The target was an HTH iclR-type domain-containing protein from Campylobacterota: MSKNNGKFDLVFTTIIHKSRISHGLSNNDYCIANAIYHLSNNPDSKFKGWYFGKTETLAKMFEFSRATAYNCVQTLIEKGLVEKDIESGFLRTSKLWWSDFVNNTIVNKSKN

The starting binder was an antibody Fv: VH: EVQLVQSGAEVKKPGESLKISCKGSGYTFAYFPVGWVRQMPGKGLEWMGDILPEFSEIYYSEKFKVQVTISADKSISTAYLQWSSLKASDTAMYYCARSSLAKLDALDYWGQGTLVTVSS VL: DIVMTQTPLSLSVTPGQPASISCRSSQSLLTKHITNFLHWYLQKPGQSPQLLIYEVSKRYEGVPDRFSGSGSGTDFTLKISRVEAEDVGVYYCMQVLQEPPTFGQGTKVEIK

This is the structural model for those sequences.
């Protein structure tokens, strides 16, 4: 085995600034929430619907410090956009995230 | 119950290769990082690196990244630490330990240790 | 790397008396969410290290309440209110704010 690892890799993040601002999120907060959303929906995961990767993995995707990524996650939990399983510490985005950042985005795009 | 069981003590000569193992049980092995910690004789603890087995995601302390290789085989719930060419300075106790996101990456379960002795 | 400095390096205690161990980091371990990235371990003679205190002050399961942790920022303290024979060993602090995680040098606690 080489010293390489398997990594989550997101090529870009599309930020819906209206939703971001209305929820009081920084751009960094948004990037972290979006990463958790996409990575927790991995169809090959035996713990489906949850992100179980390291906080450092999220940080490295955006060249954040580990502390910055941790702070973003805690902010997202406090705002009800990310949920943390008490026993495992694993993360997922909430129904509020899906309604206001995923489903609301689809509806907004359909308007002229 | 969570357990980490390491391979037995090794006595080696400089220049030989070595691969030691750490088998986890009692939890979903692939979803929790396994870290490696070195303790040289009479010295303190040094974090060497870890692996998240599901993705083979490996991080090394800069001090160790050219000296050892960390790997895992999630199908048998086993993590590995290996050297391609041992040196006498590699003589130490090596622990594996599981980290937990729920405890802010604390090392909550430890293996019993593998003593590696490298002498001519 | 964040350097963790423990004092004293060795401590000899009369049974039943208190003990105090200091751990100082080369930079703050505090985040904006008032979380300090610091853990304590005990290595009893001839044994593997064991988690003692996590997140500064949270006792790991099975750890007696005579162990307490405190501190914030750069200065942290582990206290044993009444030292018992089973408490002998080497105590290590560990920061996990920045990769690589780093340990203090250890504090050997002995009974007089």

In the starting complex, the VH loops lay across the target's Phe47, Phe52 and Phe90, and VH Asp50 formed a salt bridge with target Lys54. The VL loops met a helical stretch of the target running from Arg66 to Glu78.

Binder residues carry a VH or VL label throughout, and residues without one belong to the target. Numbering is sequential along each chain and follows no antibody scheme. All the structures and binding outcomes here were computed, and none was measured.

Predicted affinity for the VH Y59F design stayed about the same. In CDR-H2, VH Tyr59 lay against the target's Lys54, Glu56 and Lys60 and hydrogen-bonded to Thr57. Phenylalanine kept the packing but lacked the hydroxyl for that bond, which suggested the bond was worth little. The starting design remained the reference, meaning the best so far and the base for further edits.

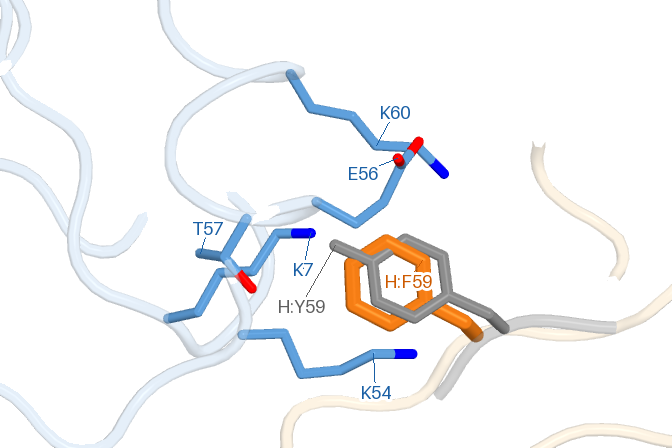
VH Y59F, with the old side chain in gray, the new one in orange and target residues, including Lys54, Glu56, Thr57 and Lys60, in blue. These views use one predicted model apiece and draw its polar contacts as dashes; the text goes by what most predictions agree on, which may be fewer bonds.

Relative to the reference, VH I58T gave a roughly equivalent binder in the model. Neither side chain held a lasting contact with the target from this CDR-H2 position. Nearby, VH Leu52 picked up a contact with Gly53, to no evident benefit, and the edit was left behind.

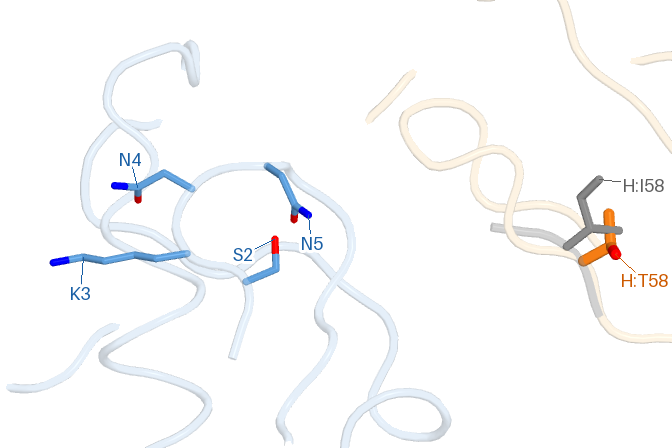
VH I58T with target Ser2, Lys3, Asn4 and Asn5.

The design carrying VH T28D was predicted to outperform the reference by a wide margin. The threonine in CDR-H1 had no steady partner, whereas aspartate settled against the target's Lys46 and Phe47 and formed a salt bridge with the lysine. That new charge pair probably explained the gain, which came even as VH Tyr31 lost touch with Phe90. This design became the reference.

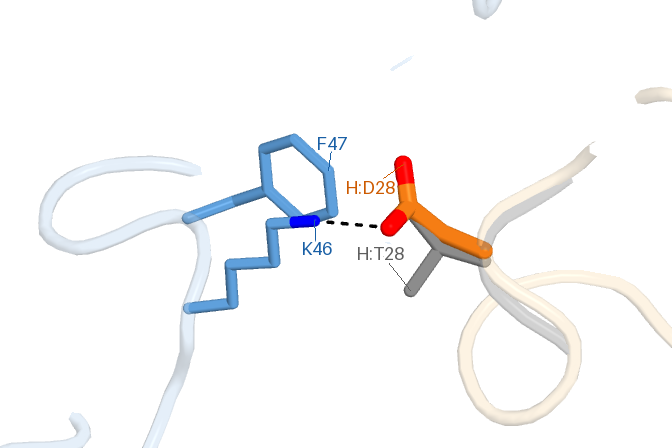
VH T28D with target Lys46 and Phe47.

For predicted binding, VH Y59R was inconsequential. Arginine gave up the tyrosine's contacts with Thr57 and Lys60 and made a salt bridge to Glu56, but it also brought a positive charge close to Lys54. Gains and losses may have cancelled on this patch of mixed charge, and the tyrosine stayed.

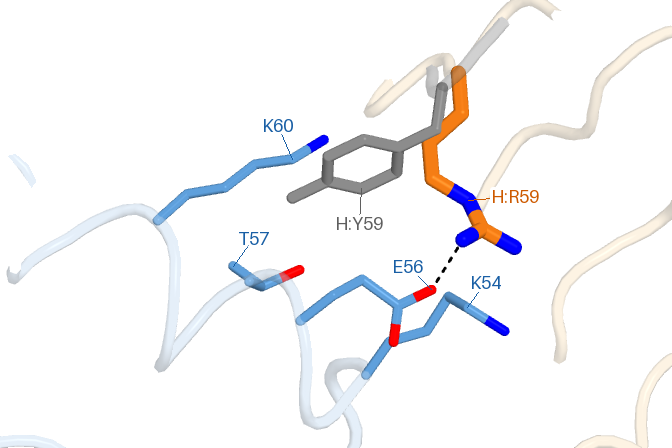
VH Y59R with target Lys54, Glu56, Thr57 and Lys60.

With VH F55L, the complex was expected to form more readily. The CDR-H2 phenylalanine had touched the target's Phe8 and Phe52, while leucine touched only Phe52. The contacts alone did not explain the improvement, though the smaller side chain may have fitted more comfortably in the loop as it then stood. The edit was carried forward.

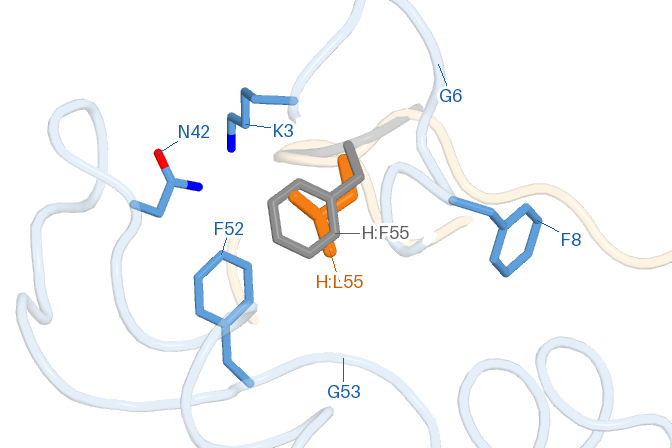
VH F55L with target residues including Gly6, Phe8 and Phe52.

Computed affinity for the VL H33F design was essentially unchanged. In CDR-L1, the histidine had hydrogen-bonded to Thr75, Glu78 and the backbone of Asn71. Phenylalanine lost those bonds but still covered Asn71, Gln74 and Thr75, and VL Thr31 and VL Phe37 gained packing nearby. Hydrogen bonds at a surface compete with water, so their net value may have been small. The reference kept its histidine.

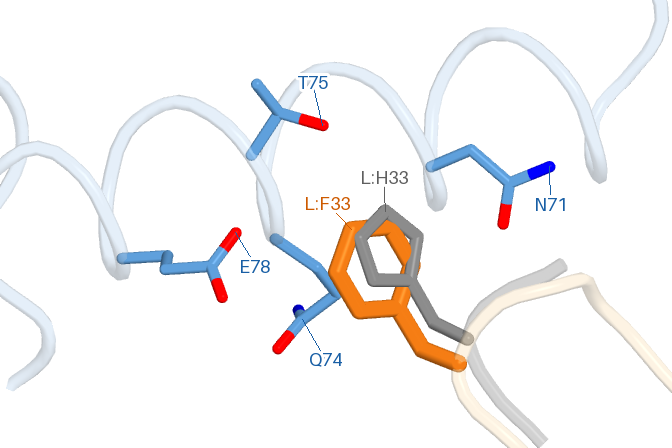
VL H33F with target Asn71, Gln74, Thr75 and Glu78.

Compared with the reference, VL K32R made for neither a better nor a poorer predicted binder. Lysine and arginine both rested on the target's Asn71, so one long, positive side chain apparently did the same job as the other. The edit was not kept.

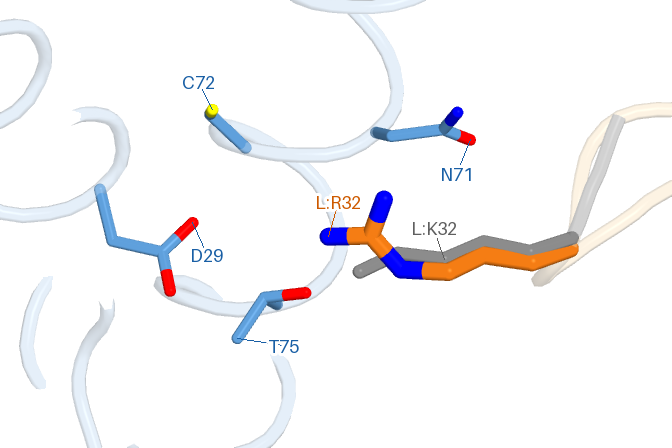
VL K32R with target Asp29, Asn71, Cys72 and Thr75.

A design combining VH P33A, VH L55I, VL T31I and VL E99R roughly matched the reference in modelled binding. VH Ala33 only grazed Lys54, where proline had packed, and VH Ile55 preserved the contact with Phe52. VL Ile31 traded a hydrogen bond to Asn71 for packing against Ala67 and Asn71.

The charge reversal exchanged one compromise for another. VL Glu99 had paired with Lys54 while sitting near Glu56, and VL Arg99 paired with Glu56 while sitting near Lys54 and Arg66. The individual effects could not be separated, and none of these edits went forward.

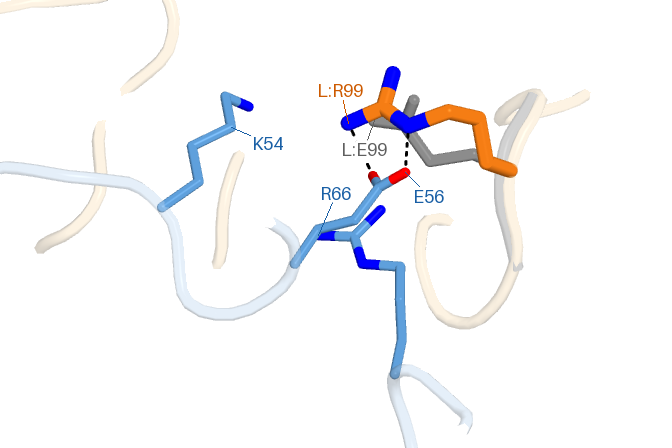
VL E99R with target Lys54, Glu56 and Arg66.

VL H33L made little difference to predicted binding. Leucine retained only the contact with Gln74 and lost all of the histidine's hydrogen bonds, while elsewhere VH Phe32 reached Ser88 and VL Thr31 reached Ala67. Together with the phenylalanine result, this suggested a tolerant position despite its well-connected appearance. The reference was unchanged.

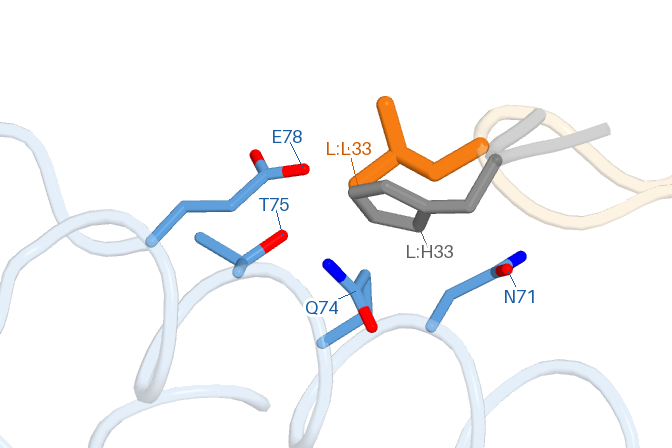
VL H33L with target Asn71, Gln74, Thr75 and Glu78.

After VH F32N, the complex was predicted to form about as readily as before. The CDR-H1 phenylalanine had leaned on the target's Phe90, and asparagine found no stable contact in its place. That aromatic pairing therefore seemed to contribute little, but removing it brought no advantage and the edit was dropped.

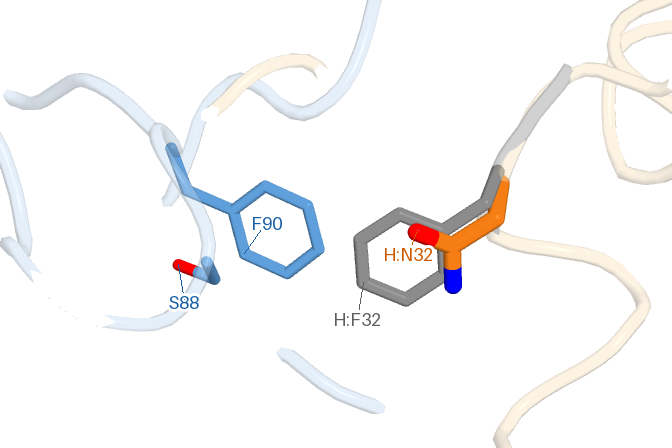
VH F32N with target Ser88 and Phe90.

Predicted affinity for the VL P101E design went up. The proline in CDR-L3 had not engaged the target, whereas glutamate formed a salt bridge with Arg66. As with VH T28D, the likely reason was that an unused position now offered an acid to a basic target side chain. This design became the reference.

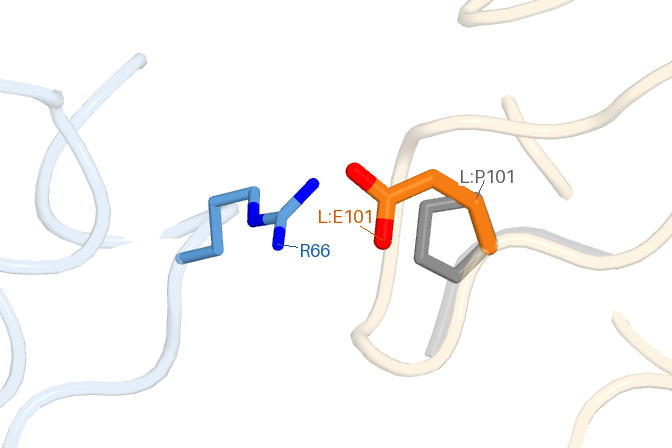
VL P101E with target Arg66.

Relative to that reference, VH D50E, VH Y59F, VL T31I and VL L97H together made a poorer predicted binder. VH Glu50 kept the salt bridge to Lys54, and VH Phe59 again lost the bond to Thr57. VL Ile31 extended its position's contacts from Tyr70 to Ala67 and Asn71, while VL His97 only brushed Arg66 and Ala67, where leucine had sat against Ala67. VL His33 also lost its hold on Asn71 and Gln74. A looser fit along the helix may have contributed, but no single edit could be blamed, and the set was discarded.

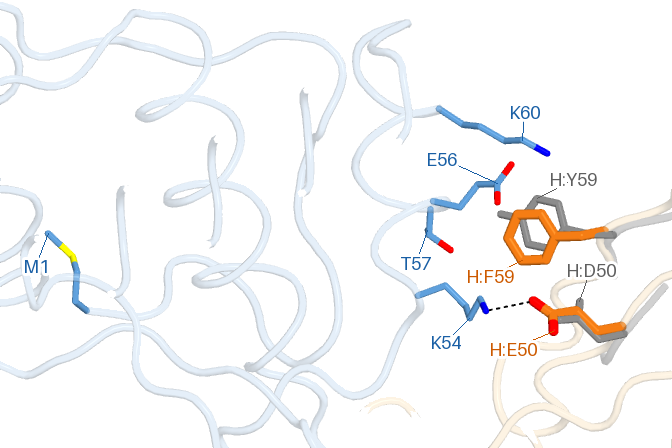
VH Y59F and VH D50E with target residues including Lys54, Glu56, Thr57 and Lys60.

The design carrying VH L55F underperformed the reference in computed binding. Restoring phenylalanine added contacts with Lys7 and Phe8 to the one with Phe52, yet touching more of the target did not help. This agreed with the earlier comparison of the same two residues, and leucine stayed in the reference.

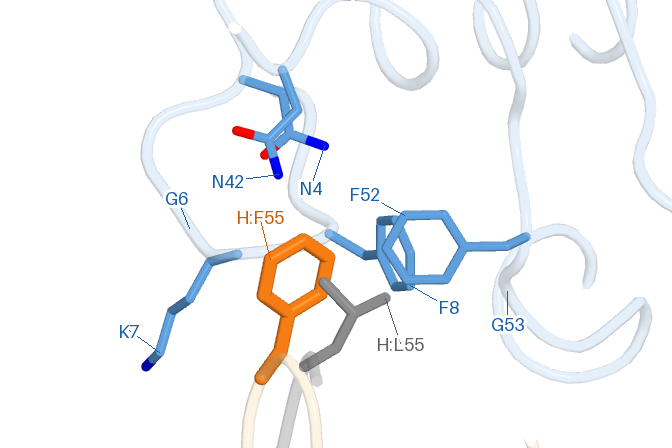
VH L55F with target residues including Lys7, Phe8 and Phe52.

For predicted binding, the combination of VH L104F, VH D105F, VL T31N and VL L97R was very harmful. In CDR-H3, VH Phe104 stayed on Tyr70, while VH Phe105 pressed against Lys54 and Arg66, replacing an aspartate that had only skimmed Arg66. VL Asn31 swapped packing on Tyr70 for a hydrogen bond to Asn71, and VL Arg97 remained against Ala67. Elsewhere, VH Tyr59 lost its contacts with Lys54, Glu56 and Thr57.

Removing an acid and adding an arginine near a basic patch plausibly hurt, as might the extra bulk, although these causes were not isolated. The reference stood.

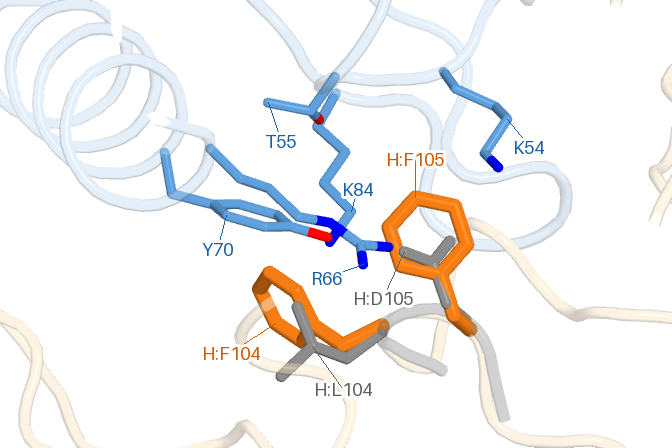
VH D105F and VH L104F with target residues including Lys54, Arg66 and Tyr70.

With VH E54F, VH L55F, VH S99I and VL I34G, the complex was expected to form more readily. VH Glu54 had touched only Phe52, but phenylalanine there also spread over Asn42, Asp44 and Ser45. Beside it, VH Phe55 lay against Gly6, Lys7 and Phe8, giving up the leucine's contact with Phe52. VH Ile99 made glancing contact with Lys54, where serine had no steady partner, and VL position 34 stayed off the target. Lys54 also gained packing from VH Leu101 and lost it from VH Tyr59.

VH L55F had been unfavorable alone, so either its new neighbor changed how it fitted or the other edits outweighed its cost. The gain belonged to the group, and all four edits were kept.

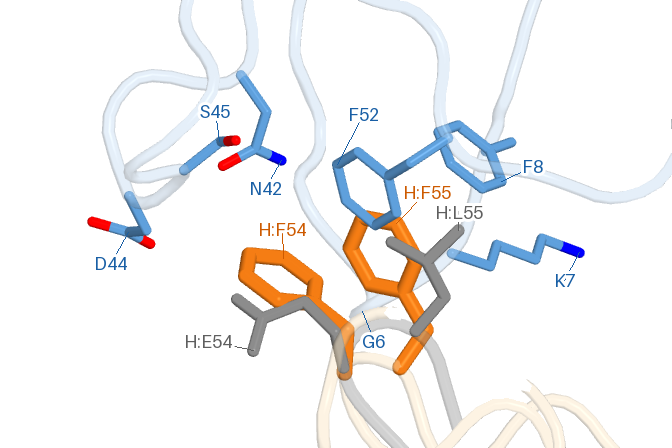
VH L55F and VH E54F with target Gly6, Lys7, Phe8, Asn42, Asp44, Ser45 and Phe52.

That design was the best overall, with a confidently modelled interface and far better predicted binding than the start. It differed from the start by VH T28D, VH E54F, VH S99I, VL I34G and VL P101E, since VH position 55 had returned to phenylalanine.

Its sequence was: VH: EVQLVQSGAEVKKPGESLKISCKGSGYDFAYFPVGWVRQMPGKGLEWMGDILPFFSEIYYSEKFKVQVTISADKSISTAYLQWSSLKASDTAMYYCARISLAKLDALDYWGQGTLVTVSS VL: DIVMTQTPLSLSVTPGQPASISCRSSQSLLTKHGTNFLHWYLQKPGQSPQLLIYEVSKRYEGVPDRFSGSGSGTDFTLKISRVEAEDVGVYYCMQVLQEPETFGQGTKVEIK

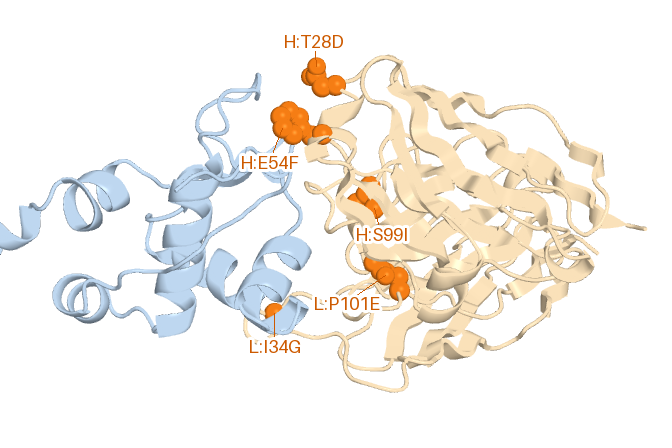
The whole final complex, with the target in pale blue, the binder in pale orange and side chains that differ from the start as orange spheres.

Above all, the predictions favored acidic side chains placed opposite this target's basic ones. VH Asp28 against Lys46 and VL Glu101 against Arg66 each helped as single edits, and VH Asp50 paired with Lys54 from the outset. Aromatic and aliphatic residues supplied the surrounding packing, with VH Tyr31 on Phe47 and Phe52, VH Leu101 on Phe90, and VH Leu104 and VL Phe37 on Tyr70, though none was tested alone. In CDR-H2, the preference appeared to depend on context: VH Leu55 beat phenylalanine beside VH Glu54, while the best design had phenylalanine at both positions.

VH positions 32, 58 and 59 and VL positions 32 and 33 tolerated the single edits tried, even where hydrogen bonds were lost. The predictions argued against enlarging VH Leu55 to phenylalanine on its own and, more tentatively, against combining extra bulk with a more positive surface opposite the target's Lys54 and Arg66.